# Side-chain swaps in a minibinder against a fungal ankyrin repeat protein

The starting design was a 74-residue helical minibinder directed at an ankyrin repeat protein from the *Colletotrichum gloeosporioides* species complex.

Target sequence: MDPGTALAIVGLSLQILGGVKEYYNSWKTCDDDVRQFLDDLQRLEAVLGHLQTTLKQPHLDATIISTICDACHKMKDEMDEVKAMFRKFKKDGSPSTMMQKLKHMERRVFYVFRKSTIARFMEIIEKILWQKVRNGFGCCKKVLMLLTTR

Starting binder: DKEKHDLLNAILAYKLDGYSLIFQIFNAGGNDKALNKELSETAAKYTVKMKQYAQYAKDNGDYKSAKATEDQLS

Predicted starting complex, target first:
């Protein structure tokens, strides 16, 4: 049972995504594709920030913690690849390939969060909601079913 | 093909907003009426965009994507 490891992985992921966001924001461009990418990054950061808050909750069930740890471990591998790609793109500051590199970065980040990370978020949320019997989660359960389209 | 990109991005954005709100509601103990209202509104917007994408797919001959999208909405 290791919520500290999961917290560290989420923190590292937020650090990587924050660095990517800072880099593209520093270009100070009005390009719609760049702005859209930054908006999506901010949404992804929000999800991870709220997961971080969830991990800090007292008295989490051991099975919930185990599910989060497994999901975070798989996410770490994908985020390490994002970090490696980002370092490579930062080294090559050529403006002629800037938008091509943005599209590659967008696909790599959101491939992680569209296929693997979104499935892991669903798995975490499903475990949390199914182990809670309180009536305040009815809407969450209904919407989770709607969003689980993988 | 800008229309396709915009539709798929809106769907992604509403999906991420939905997961964020579900975590927030869990962290608040499930009793936050304002957060639950926001979640319902986000779900409605997601559904609208999914219906728009299904119609776009039909209009462009992608009947496999259209059927899959409609089937998800039940």

All structures and binding outcomes here were predicted in silico, and none was measured.

The binder's first helix supplied most of the interface. Its Leu16, Tyr19, Ile22, Phe23 and Phe26 lay along a largely nonpolar target surface that included Val47, Leu51, Ile118, Ile125 and Leu144. Binder Asp17 formed a salt bridge with target Arg43, while binder Ser20, Gln24 and Asn27 hydrogen-bonded to target His50. The second and third helices reached the target's C-terminal stretch. Each mutant was built on and compared with the baseline, the best design up to that point.

## 1. N9L+Y46P+Q72A

As a result of N9L+Y46P+Q72A, predicted affinity fell. Binder residue 9 traded a hydrogen bond to target Gln36 for contact with target Glu106 and Phe110. Pro46 and Ala72 only grazed the C-terminal region that their predecessors had engaged. Proline may also have strained the second helix, but no single swap could be blamed.

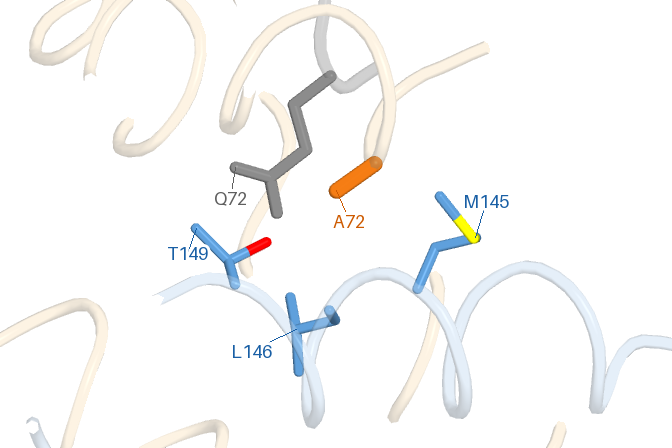
Q72A beside target Met145, Leu146 and Thr149, with the old side chain gray, the new one orange and target residues blue. These views use one predicted model apiece and draw its polar contacts as dashes; some don't hold up in repeat predictions, and the text doesn't count them.

## 2. S20Y

With S20Y, the complex was predicted to be far less stable. The serine's hydrogen bond to target His50 gave way to ring contacts with target His50 and Thr53. The binder moved, losing its hold on target Gln36 and Phe110, which suggested too little room for an aromatic ring.

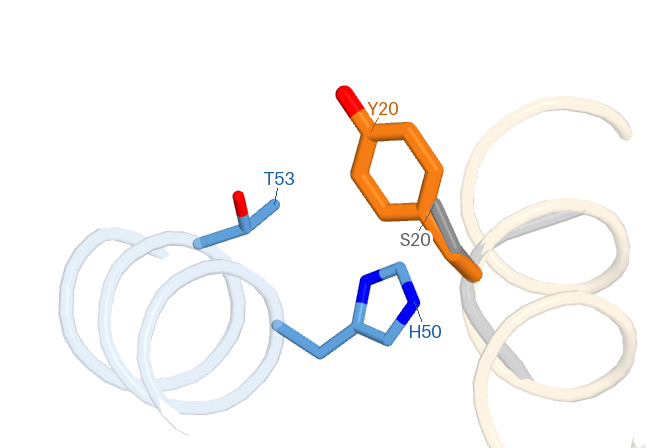
S20Y near target His50 and Thr53, with the old binder laid onto the new pose.

## 3. N27L

For the binder carrying N27L, modelled association was strongly disfavored. Asparagine had hydrogen-bonded to the target's His50 backbone, Thr54 and Gln57. Leucine, similar in size but nonpolar, merely brushed Gln57, so the lost polar network was the likely cause.

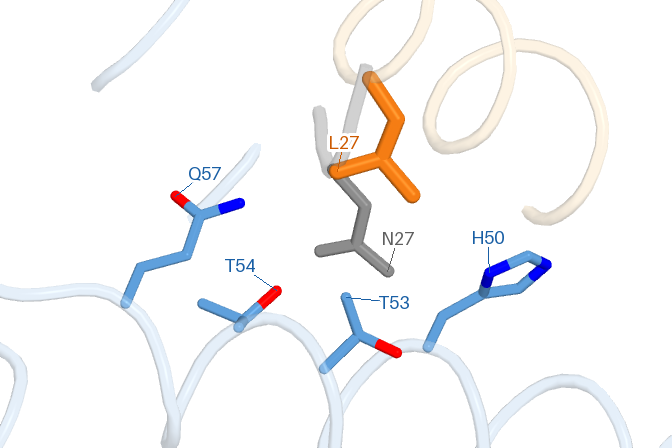
N27L with target His50, Thr53, Thr54 and Gln57.

## 4. A43E

A43E brought neither gain nor loss in predicted affinity. Glutamate kept the alanine's contact with target Val143 and also reached target Leu146. The position apparently tolerated a longer, charged side chain without profiting from it.

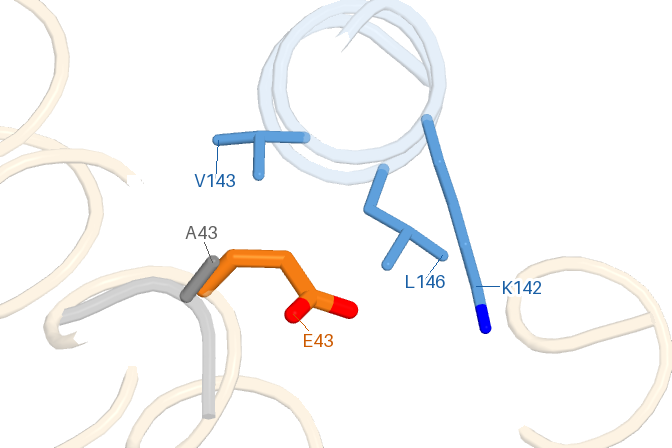
A43E with target Lys142, Val143 and Leu146.

## 5. S20F

Once the binder acquired S20F, the modelled complex was much less stable. Phenylalanine lay against target His50, Leu51 and Ile125, but the serine's hydrogen bond was gone and the binder was displaced. As with tyrosine, bulk here seemed to cost more than the new contacts returned.

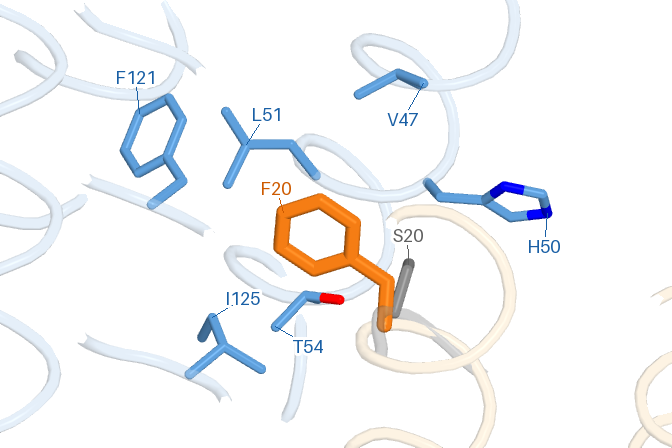
S20F near target His50, Leu51 and Ile125, with the old binder laid onto the new pose.

## 6. L16F+F23T+G30A

With L16F+F23T+G30A, predicted association was disfavored relative to the baseline. Binder residue 16 left target Arg43 for a patch around Ala46, His50 and Met122, and binder Ala30 met target Phe137. Thr23 gave up the phenylalanine's contacts with target Val47, His50, Leu51 and Ile125. The binder repositioned, and the swaps' effects could not be separated.

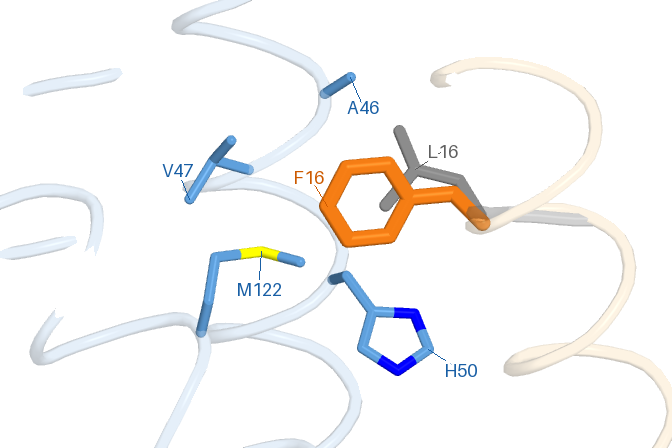
L16F near target Ala46, Val47, His50 and Met122, with the old binder laid onto the new pose.

## 7. N9S

N9S led to a loss of predicted affinity. Serine still touched target Gln36 but no longer hydrogen-bonded to it, probably because it was shorter than asparagine.

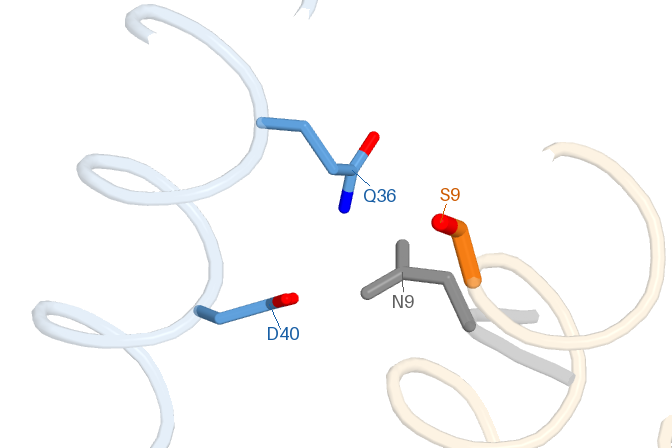
N9S with target Gln36 and Asp40.

## 8. N27Q

With N27Q in place, the computed stability of the complex dropped sharply. Glutamine kept the amide group yet made none of the asparagine's hydrogen bonds, only skimming target Gln57. The binder shifted and its Asp17 lost the salt bridge to target Arg43. Reach evidently mattered as well as polarity.

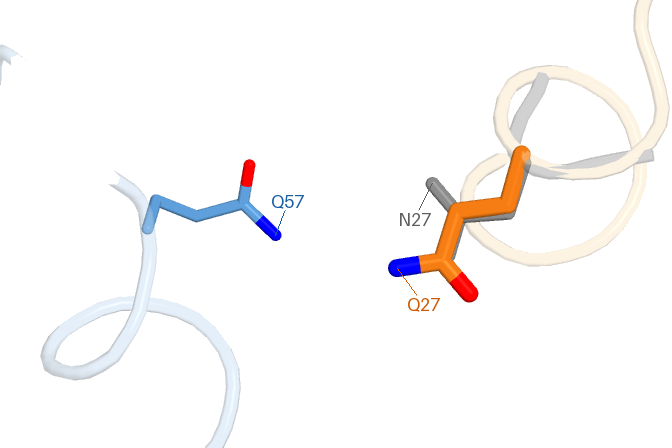
N27Q near target Gln57, with the old binder laid onto the new pose.

## 9. I22T

For the I22T mutant, association was predicted to be less favorable. Threonine retained target Cys140 and Leu144 but exchanged Ile125 for Leu129, and binder Phe26 lost target Thr54 and Ile128. A smaller, polar side chain probably suited these hydrophobic surroundings less well.

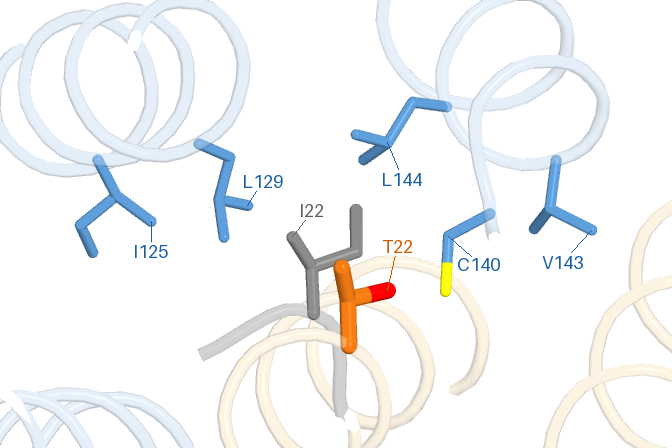
I22T with target Ile125, Leu129, Cys140 and Leu144.

## 10. Q72K

As a result of Q72K, predicted affinity rose, and this mutant became the baseline. Lysine stayed against target Thr149 but lacked the glutamine's hydrogen bond to the backbone of target Leu146. The contacts did not explain the gain.

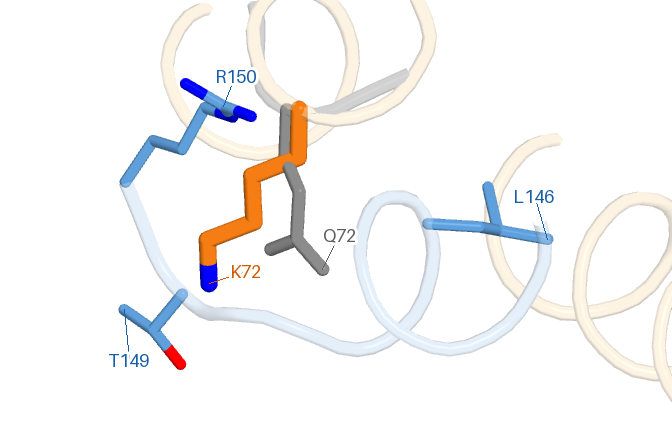
Q72K with target Leu146, Thr149 and Arg150.

## 11. N27R

Adding N27R gave a far less stable modelled complex. Arginine hydrogen-bonded to target His50 but abandoned target Thr53, Thr54 and Gln57, and binder Gln24 lost its own hold on His50. Like leucine and glutamine, it seemed unable to reproduce the asparagine's compact network.

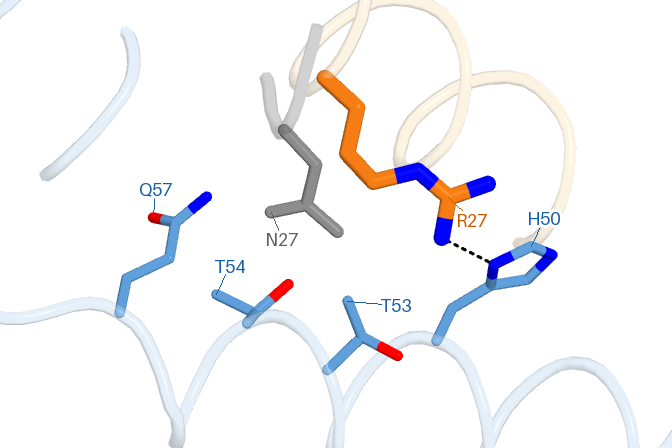
N27R with target His50, Thr53, Thr54 and Gln57.

## 12. L16F

For the binder carrying L16F as its only new swap, predicted association was strongly disfavored. In this baseline, the leucine sat against target Arg43, Leu44 and Ile118. Phenylalanine kept Arg43 but met target Phe110 and Phe113 in place of the aliphatic pair, suggesting that the ring could not settle into the same space.

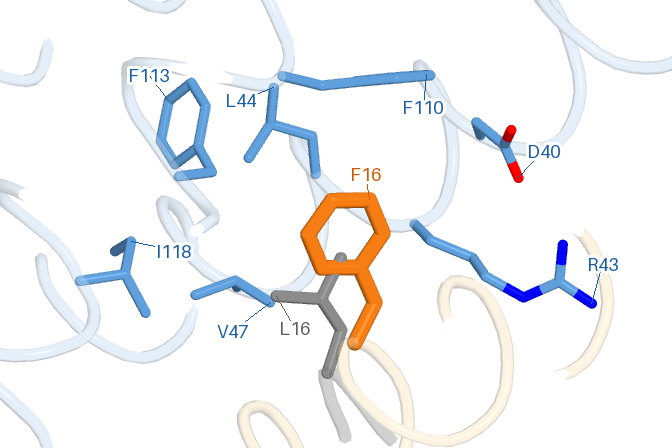
L16F with target Arg43, Leu44, Phe110, Phe113 and Ile118.

## 13. L16V

L16V caused a large loss of predicted affinity. Valine touched target Val47 and Met122 instead of Arg43, Leu44 and Ile118, and the binder changed position. Since a larger and a smaller hydrophobe both fared badly, the site appeared to select for leucine's shape.

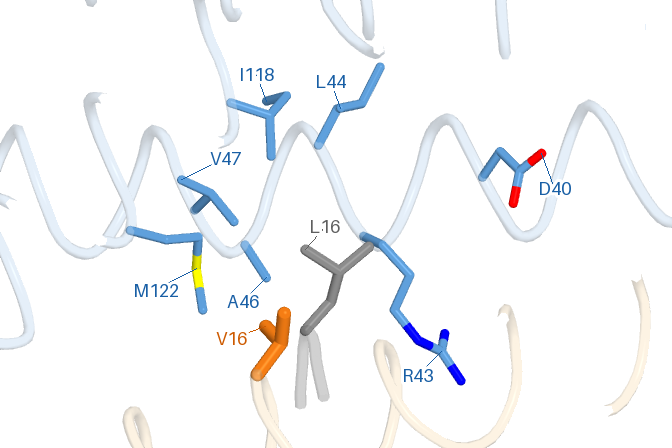
L16V with target Arg43, Leu44, Val47, Ile118 and Met122.

## 14. Y19F

With Y19F, the complex was predicted to be less stable. The ring kept target Ile118 and Met122 but exchanged Phe121 and Ile125 for Val47 and Phe113. The tyrosine had shown no hydrogen bond to the target in this baseline, so the contacts left the value of its hydroxyl unclear.

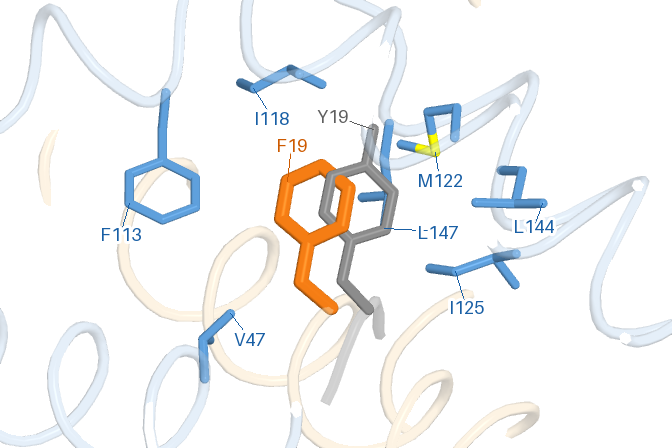
Y19F with target Val47, Phe113, Ile118, Met122 and Ile125.

## 15. Q24S

For the Q24S mutant, computed association was far less favorable than for the baseline. Glutamine had lain against target His50 and hydrogen-bonded to it, whereas serine found no lasting partner. The binder moved and lost its salt bridge to target Arg43, suggesting that the longer side chain had helped hold the helix in place.

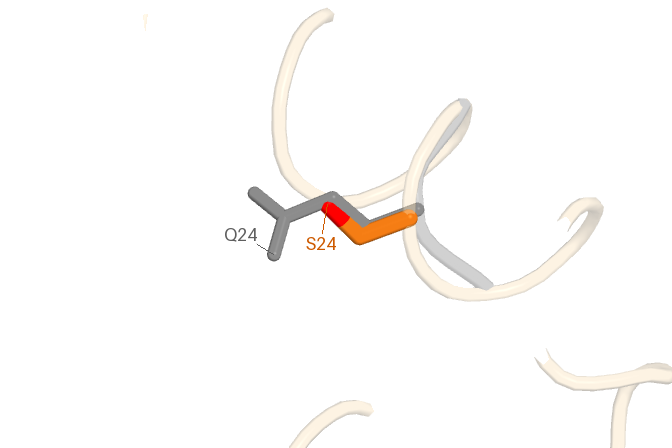
Q24S with the old binder laid onto the new pose and no target residue close enough to be drawn.

## 16. F23L

F23L produced a gain in predicted affinity and was carried forward alongside Q72K. Leucine preserved the contacts with target Val47, His50, Leu51 and Ile125, released Ile124 and Ile128, and added Met122. A smaller, more flexible hydrophobe may have fitted more comfortably between the target helices.

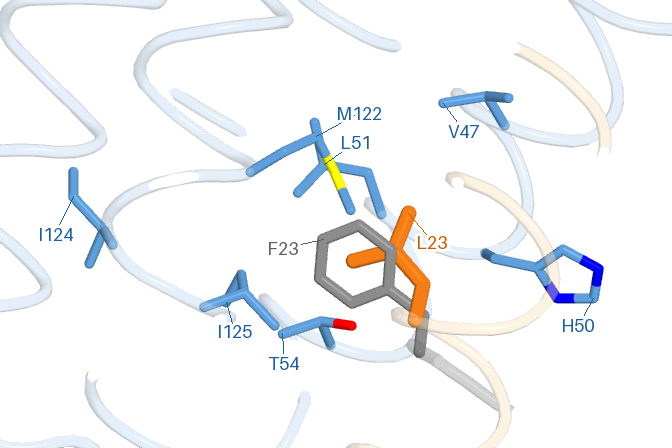
F23L with target Val47, His50, Leu51, Met122 and Ile125.

## 17. L12R

With L12R added, the modelled complex was about as stable as before, and the baseline was retained. Leucine had touched target Asp40 and Phe110. Arginine kept Phe110 and formed salt bridges with target Asp40 and Glu106, whose benefit may have been offset by the cost of stripping water from charged groups.

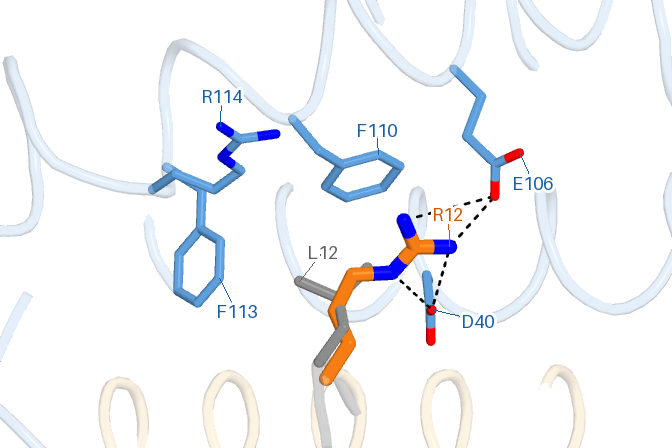
L12R with target Asp40, Glu106 and Phe110.

## 18. I22M

For the binder carrying I22M, predicted association was disfavored. Methionine kept target Leu144 but left Met122 and Leu147 for Leu129, Cys140 and Val143, and the binder's placement changed. Taken with the threonine result, this suggested a need for both the branching and the nonpolar character of isoleucine.

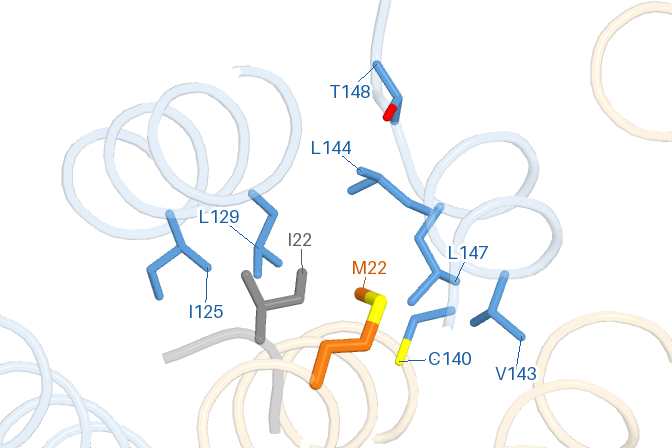
I22M with target Leu129, Cys140, Val143, Leu144 and Leu147.

## 19. L12R+A13S+N36W

As a result of L12R+A13S+N36W, predicted affinity increased, and all three swaps were kept. Binder Arg12 again paired with target Asp40 and Glu106. Ser13 retained the alanine's contact with target Arg43 and added hydrogen bonds to target Gln36 and Asp40. Binder Asn36 had scarcely reached target Phe137, whereas tryptophan covered target Val133, Cys140 and Leu144. Because L12R alone had been neutral, the gain probably required one or both of the other swaps.

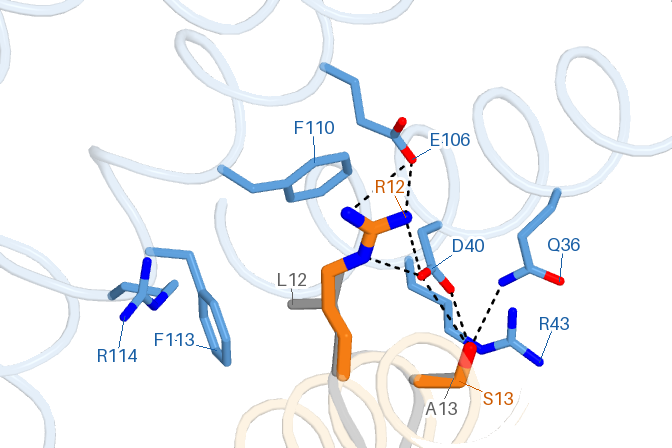
L12R and A13S with target Gln36, Asp40, Arg43, Glu106 and Phe110.

## Final design and the target's preferences

The best design overall carried L12R+A13S+F23L+N36W+Q72K. It was predicted to bind far better than the start, with a confidently modelled interface.

Final binder: DKEKHDLLNAIRSYKLDGYSLILQIFNAGGNDKALWKELSETAAKYTVKMKQYAQYAKDNGDYKSAKATEDKLS

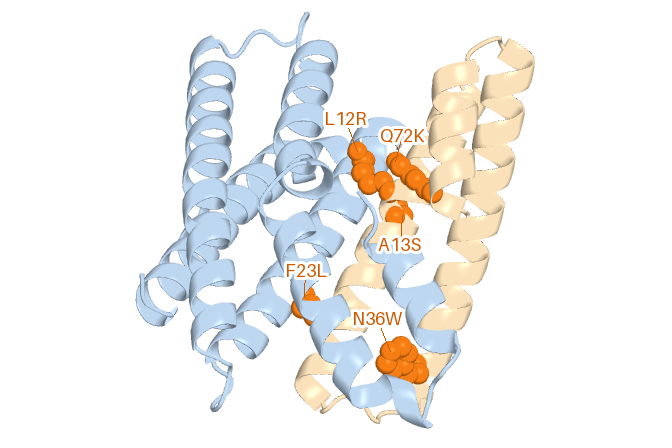
The final complex, with the target pale blue, the binder pale orange and side chains that differ from the start shown as orange spheres.

The predictions favored a first helix with closely fitted hydrophobic side chains: leucine at binder positions 16 and 23, tyrosine at 19 and isoleucine at 22. Binder Phe26, never varied, extended this face toward target Ile125, Ile128 and Leu129. Beside it, the models favored a small residue at binder position 20, glutamine at 24 against target His50, and asparagine at 27 to bond with target His50, Thr54 and Gln57.

At the helix's other end, binder Asn9 was preferred to serine, and Asp17 kept its salt bridge to target Arg43. Binder Arg12, Ser13 and Trp36 were favored as a set, matching the target's polar patch around Asp40 and its nonpolar patch around Leu144. Lysine was preferred at binder position 72 for unclear reasons, and position 43 tolerated glutamate.

The predictions weighed most heavily against aromatic rings at binder position 20, resizing Leu16, shortening Gln24 and replacing Asn27, even with glutamine.